The starting design is a 63-residue minibinder that rests two helices against an 8-oxo-dGTP diphosphatase from Pseudonocardiaceae.

Target: MSEPDTPADDGPRVRVYALIGHNDRLLLVKYPGHDALPGGAVRAGEPIEQALHRTLLDQLGVTITELDFCTVVEHGSSEPGEPSAAGIAFLFDVTLTDADVLVDSALPHRWAGDDELSALRPEEVRAGLIAGTLSTDRPWQTWAP

Starting binder: SEEFDLNVDFSNPKVKKIKLDVAYEMAERYNEMEERGASDEEKREFLREMKPILKERLRKLLQ

A model of the two together, with the target as the first chain:
Amino acid sequence: MSEPDTPADDGPRVRVYALIGHNDRLLLVKYPGHDALPGGAVRAGEPIEQALHRTLLDQLGVTITELDFCTVVEHGSSEPGEPSAAGIAFLFDVTLTDADVLVDSALPHRWAGDDELSALRPEEVRAGLIAGTLSTDRPWQTWAP
Amino acid sequence: SEEFDLNVDFSNPKVKKIKLDVAYEMAERYNEMEERGASDEEKREFLREMKPILKERLRKLLQ
């Protein structure tokens, strides 16, 4: 039997995502049917910071000057067949070495304003950004009461 | 809130380091919980427990 989604599903379900702002806009990566923050799955044994550096280099061809842990968002599949699997996302505020130069990006991207987040997934990340509850000054704000 | 009462400067590199260290600990703990099939409730309880831990580490830095 072939592995339809992932070749090894016994590892951690941890993802890392970058919040990259420029001129009051947020950098999003465009996928078929949705947008996502730059980032992706953490590999087995891979430190989360290393996963963030790797995914941003692979996806956008960029390097990170500074990062700051923002918070953790637990997310599940909202609907059967959703592209993102249930898991946990570690979010980081990220400063790029040069935000003006994405010339060799492997994936399509866009700079999205506050009212352009309708396609962003997972939904829990989108909702948190709209509500203003994803804060580097209060990482615990989204952590259970 | 307690975080404002601490007068924390979140631009301070030592504050950012504490936050990163906590993030690494949380990722490791989540991996362990996933491997043993922990429930959603157990994972949420872990987040509750990490809240005062992070606050106390920040408080200790500022002494």

Every complex here is a computer model, so the binding outcomes drawn from them are predictions rather than measurements.

The binder's second helix lays L20, A23, M26, A27 and Y30 across hydrophobic target strands bearing F69, I88, F90 and F92, while its K16 and K19 form salt bridges with target E66 and D68. The third helix gathers K51, L54, K55 and L58 around the target's W140 loop. Each candidate makes substitutions in the parent, the best binder up to that point.

Q: What do K19R and A23M do in the second helix?

A: They are predicted to diminish binding sharply. In the parent, K19 pairs with target D68 and hydrogen-bonds to the backbone of F69 and T136, while A23 sits against target F69 and F90. The candidate has no reliable placement, perhaps because larger side chains crowd this area.

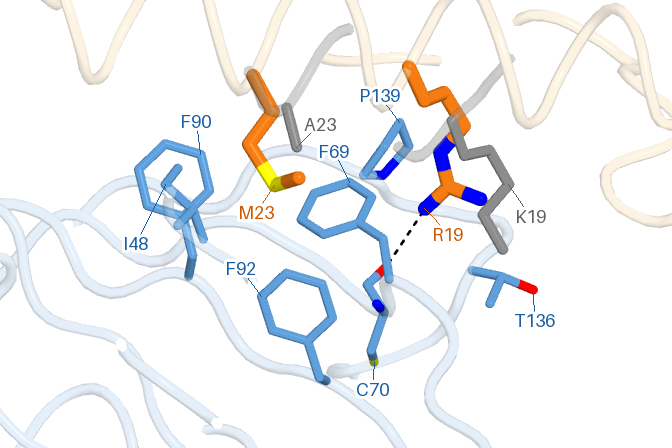
K19R and A23M near target F69, F90 and T136, with old side chains gray, new ones orange and target residues blue. Throughout, dashed lines are the polar contacts of just the one model drawn; the text counts only contacts that most of the models share.

Q: How about K16F with N31D?

A: This pair is expected to reduce affinity greatly, leaving the binding position uncertain. Phenylalanine cannot replace K16's salt bridge to target E66, and aspartate adds charge where N31 grazes nonpolar target P12 and V14. Either could be costly.

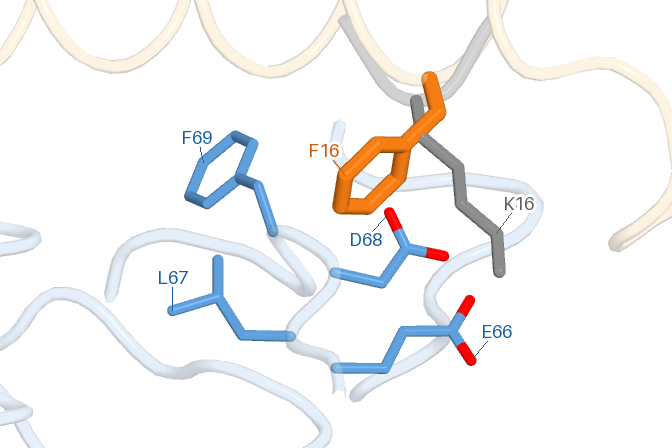
K16F overlaid on the parent's pose, near target E66 and D68.

Q: What comes of M26I and N31I?

A: Predicted binding is about the same, so the parent stays. I26 keeps methionine's contacts with target F90 and W143 but loses V72, while I31 settles against target P12 and V14. The loss and gain may cancel.

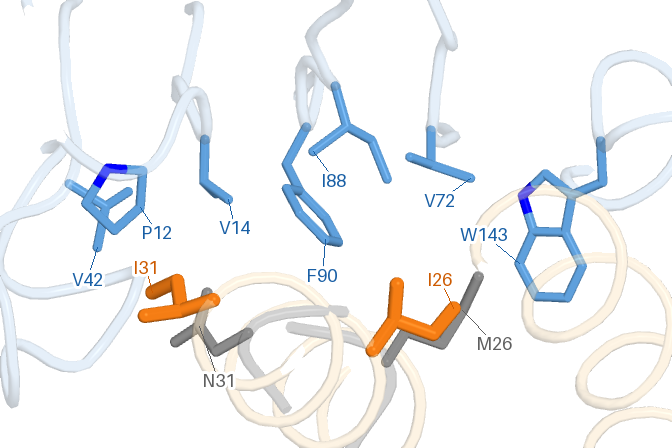
M26I and N31I among target P12, V14, V72, F90 and W143.

Q: What if the third helix takes K43Y and K55Y?

A: Affinity is expected to fall steeply, and no dependable complex emerges. K43 has no consistent partner in the parent, whereas K55 lies against target W140. Tyrosine may fit poorly there, though removing two positive charges could also matter against this acidic target.

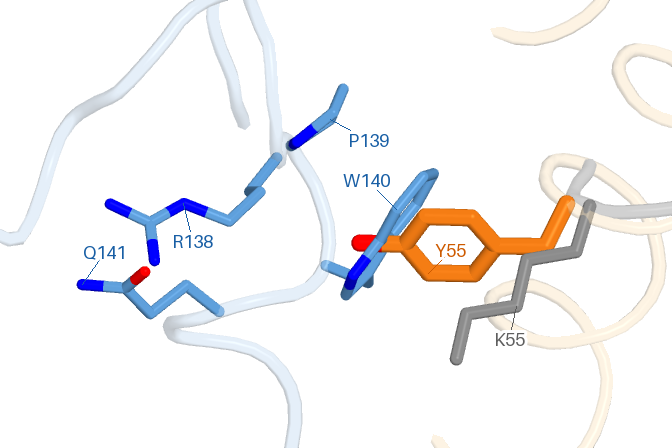
K55Y overlaid on the parent's pose, beside target P139 and W140.

Q: How do E3Y and A23S fare?

A: They are predicted to diminish binding greatly, with no clear docking position. E3, in the first helix, makes no lasting contact. Serine at 23 would bring a hydroxyl against target F69 and F90, plausibly a poor match for those nonpolar rings.

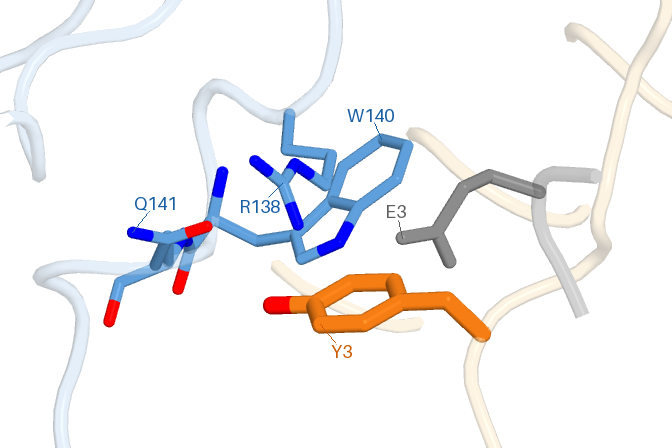
E3Y overlaid on the parent's pose, near target R138 and W140.

Q: And E3R with K19R?

A: A large reduction in affinity is expected, again without a trustworthy pose. Both candidates containing K19R fare badly, suggesting that arginine's broad tip cannot reproduce lysine's bonds to target D68 and the nearby backbone. Neither tests it alone.

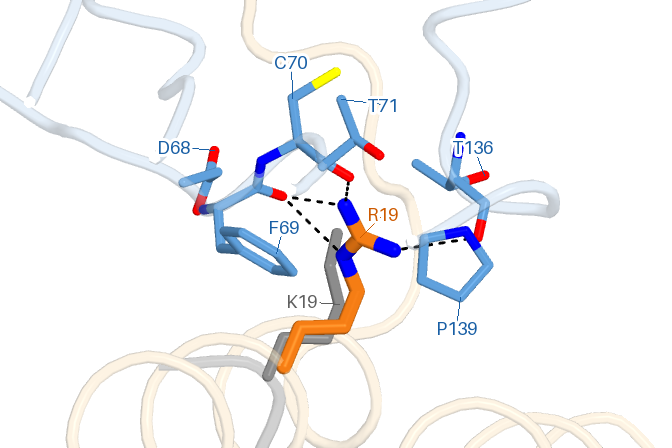
K19R near target D68, F69 and T136.

Q: What follows from L20D and R44Q?

A: Predicted binding drops sharply, and the placement is unresolved. L20 nestles against target L67 and F92, where burying aspartate's charge would probably be expensive. R44, in the third helix, only brushes target E74 and A144.

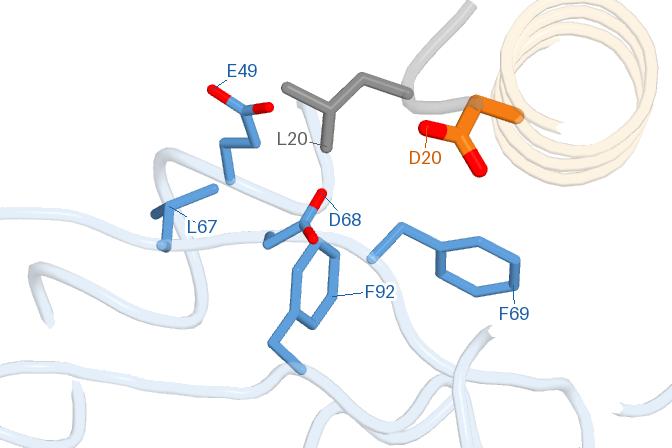
L20D near target L67, D68 and F92.

Q: What about L20I and L54I?

A: These are expected to reduce affinity greatly, with no credible pose. The parent's L20 meets target L67 and F92, and its L54 meets target P139 and W140. Isoleucine is similarly greasy but branches nearer the backbone, so shape may matter at either site.

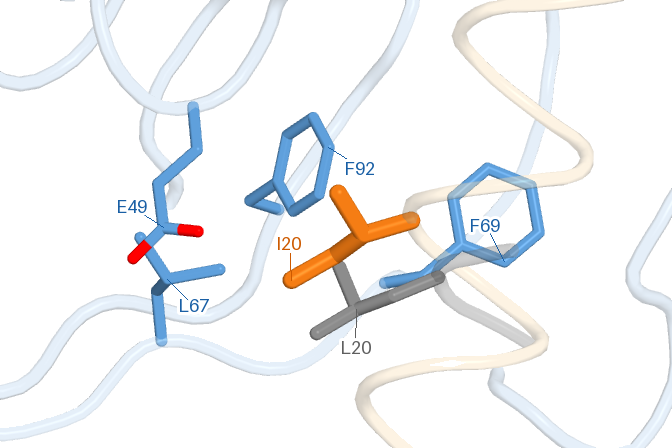
L20I beside target L67, F69 and F92.

Q: Where do A23V and L47F lead?

A: They are predicted to diminish binding severely, and the model cannot place the binder with confidence. Valine may be too bulky where A23 meets target F69 and F90. Phenylalanine also enlarges third-helix L47, which only skims target W143.

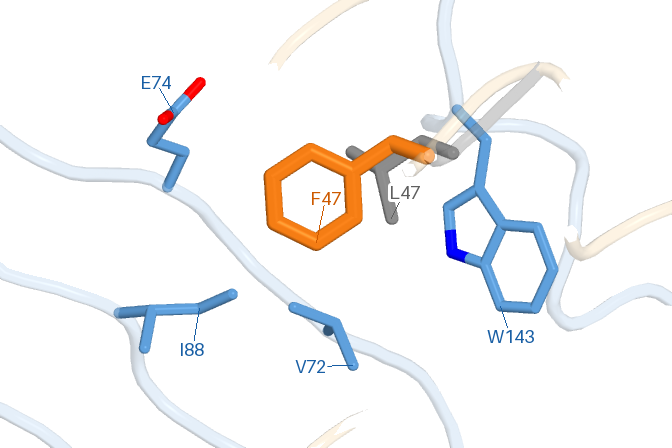
L47F overlaid on the parent's pose, near target V72, I88 and W143.

Q: What happens with Y30F and L58R?

A: Expected affinity falls a long way, with no reliable complex to inspect. Y30, which rests on target I88, loses its hydroxyl, and L58 becomes charged where it covers target W140. Their effects cannot be separated here.

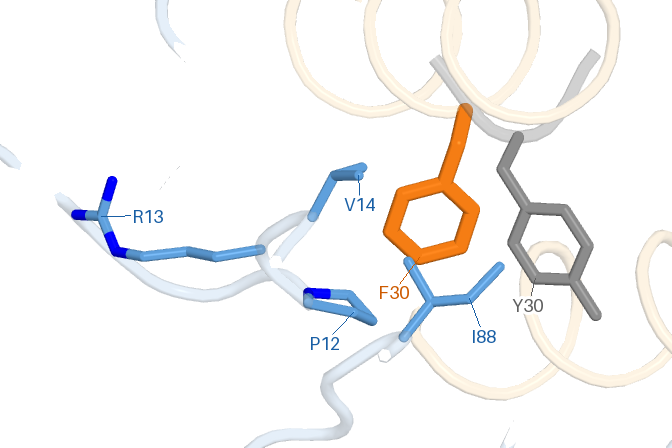
Y30F near target V14 and I88.

Q: How about F10Y with N31Q?

A: The pair is predicted to boost binding, and this candidate becomes the parent. In the binder's loop, Y10 extends phenylalanine's contact with target D137 to T136 and P139. Q31 lies against target V14 and hydrogen-bonds to the backbone of V42 and R43, probably thanks to its longer reach. Either substitution could be responsible.

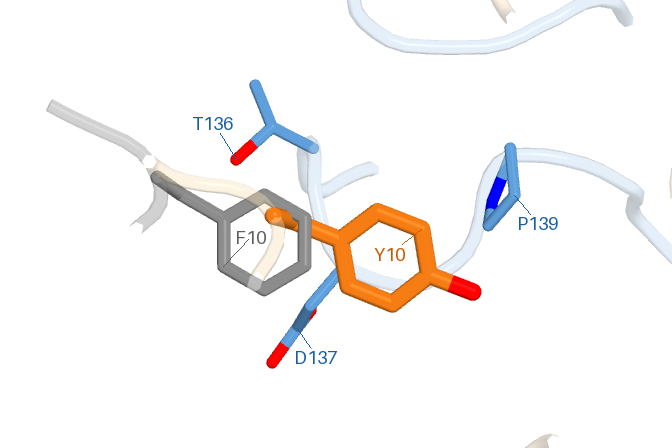
F10Y beside target T136, D137 and P139.

Q: What do A27G and Y30F do to this parent?

A: They are expected to enhance affinity, and both carry forward. G27 largely gives up alanine's contact with target F90. F30 loses tyrosine's contact with target V14 and its hydrogen bond to the A86 backbone, but keeps I88 and gains F90. Removing the methyl may make room for the ring. Y30F is evidently acceptable here, which casts suspicion on its earlier partner, L58R.

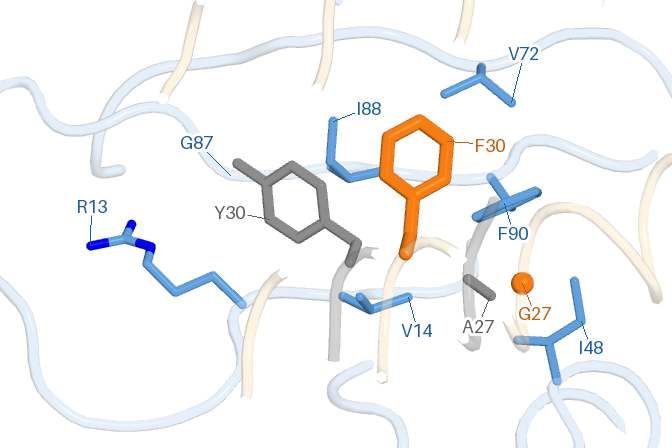
A27G and Y30F near target I48, I88 and F90.

Q: What comes of D5W and D40E?

A: Predicted binding improves, making this the new parent. In the first helix, W5 trades a salt bridge with target R138 for packing against R138 and W140. In the third, the longer E40 makes fuller contact with target A86. The added packing may outweigh the lost charge pair.

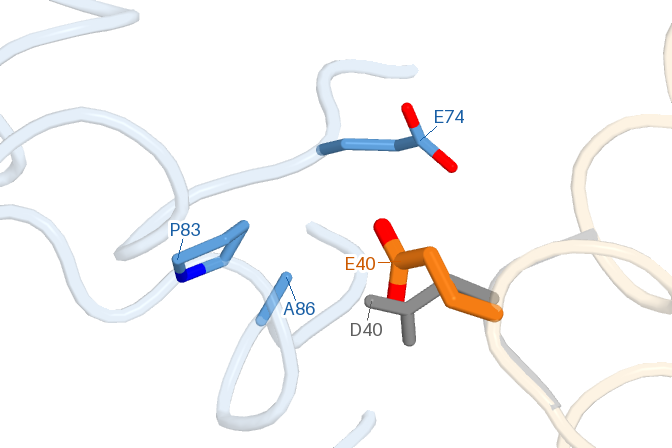
D40E near target E74, P83 and A86.

Q: How do R44W and L47A fare?

A: They are expected to reduce affinity greatly. W44 loses arginine's salt bridge to target E74, and A47 touches target W140 in place of leucine's V72 and W143. The whole binder shifts, suggesting that these residues help seat the third helix.

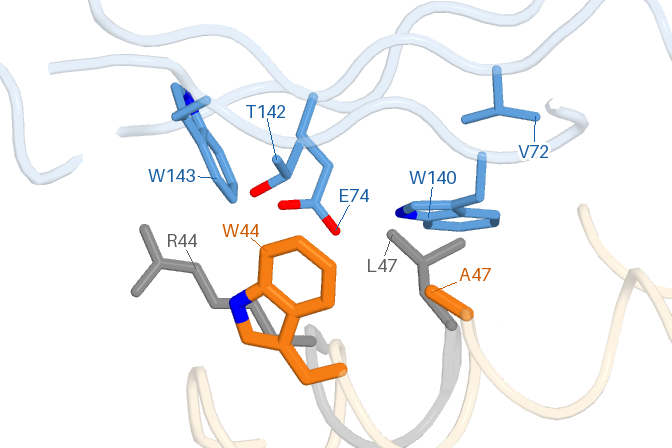
R44W and L47A near target V72, E74, W140 and W143.

Q: What if the second helix takes G27A and E34V?

A: Binding is predicted to diminish sharply. A27 regains target F90, but V34 loses glutamate's contact with target R13. The binder moves, breaking the bridges from its K16 to target E66 and its K19 to target D68, although K16 picks up D68. The restored methyl may compete with the binder's F30 for space.

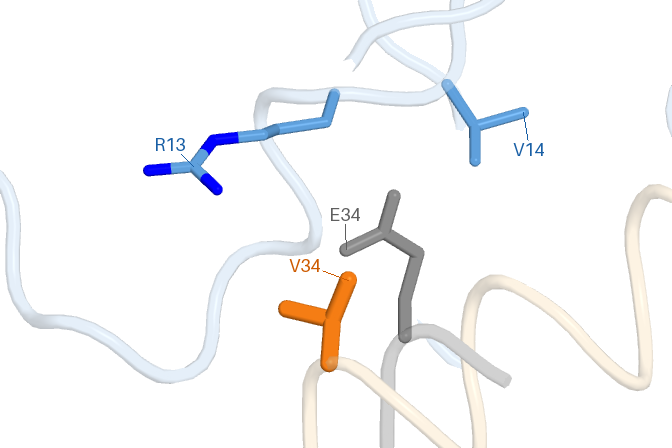
E34V near target R13 and V14.

Q: And E41D with K60A?

A: Expected affinity is essentially unchanged, and the parent is kept. Neither third-helix position engages the target consistently, before or after, which probably explains the tolerance.

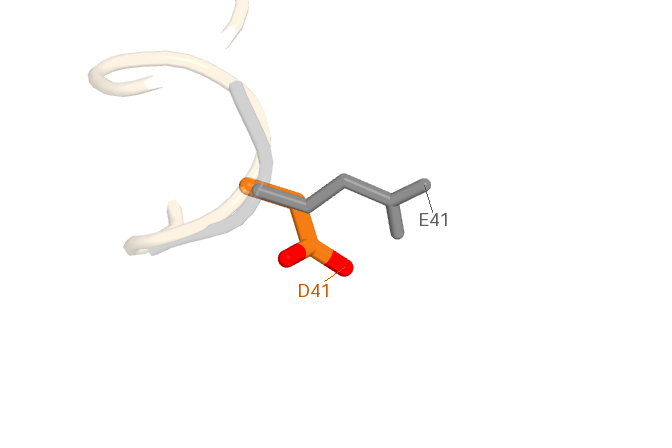
E41D, with no target residue close enough to draw.

Q: What follows from F30M and R44K?

A: They are predicted to diminish binding. M30 still touches target I88 and F90, though a flexible chain may fit them less well than a ring. K44 stays against target E74 but loses the salt bridge despite keeping its charge. Elsewhere, the binder's E2 loses its bridge to target R138.

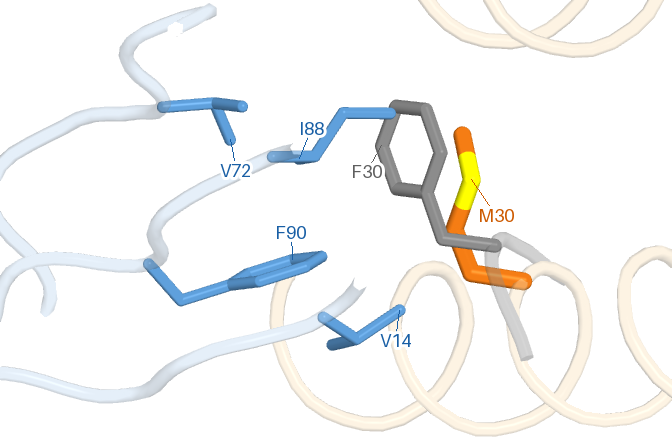
F30M beside target I88 and F90.

Q: What happens with Y24N and R44W?

A: This candidate is expected to reduce affinity. In the second helix, N24 replaces tyrosine's packing against target I48, E49 and F92 with a hydrogen bond to E49. W44 contacts target E74 and W143 but forms no salt bridge. The new contacts apparently fail to repay those losses.

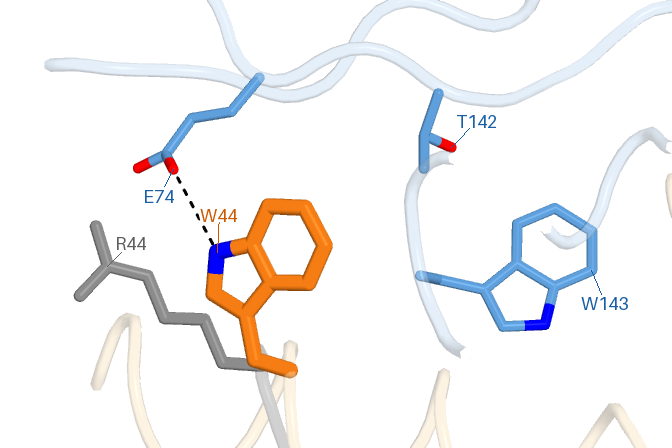
R44W near target E74, T142 and W143.

The best design overall carries D5W, F10Y, A27G, Y30F, N31Q and D40E, which together are expected to enhance affinity greatly over the start.

Final binder: SEEFWLNVDYSNPKVKKIKLDVAYEMGERFQEMEERGASEEEKREFLREMKPILKERLRKLLQ

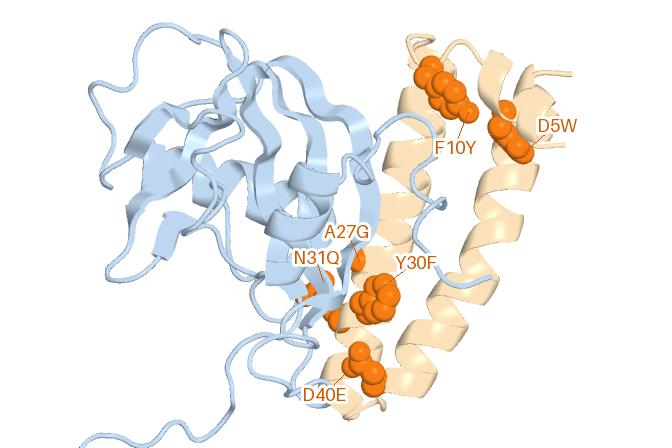
The final complex, with the target pale blue, the binder pale orange and side chains that differ from the start as orange spheres.

The predictions favor a closely fitted hydrophobic face over the target's strands: leucine at binder position 20, a small alanine at 23, tyrosine at 24, a nonpolar residue at 26, and glycine at 27 paired with phenylalanine at 30. They also favor binder L47 against target V72 and W143, and binder W5, K51, L54, K55 and L58 around target W140, with the binder's Y10 beside target D137.

Around that core, the preferred polar residues have the right reach as well as the right chemistry. Binder K16, K19 and R44 pair with target E66, D68 and E74, while binder Q31 hydrogen-bonds to the backbone of the target's R43 loop.

Because substitutions come in pairs, individual preferences remain inferences. Still, the models argue against adding bulk or polarity at 23, putting charge in place of interface leucines, and giving up the salt bridges to the target's acidic residues. Even swaps between lysine and arginine, or from leucine to isoleucine, deserve caution at this interface.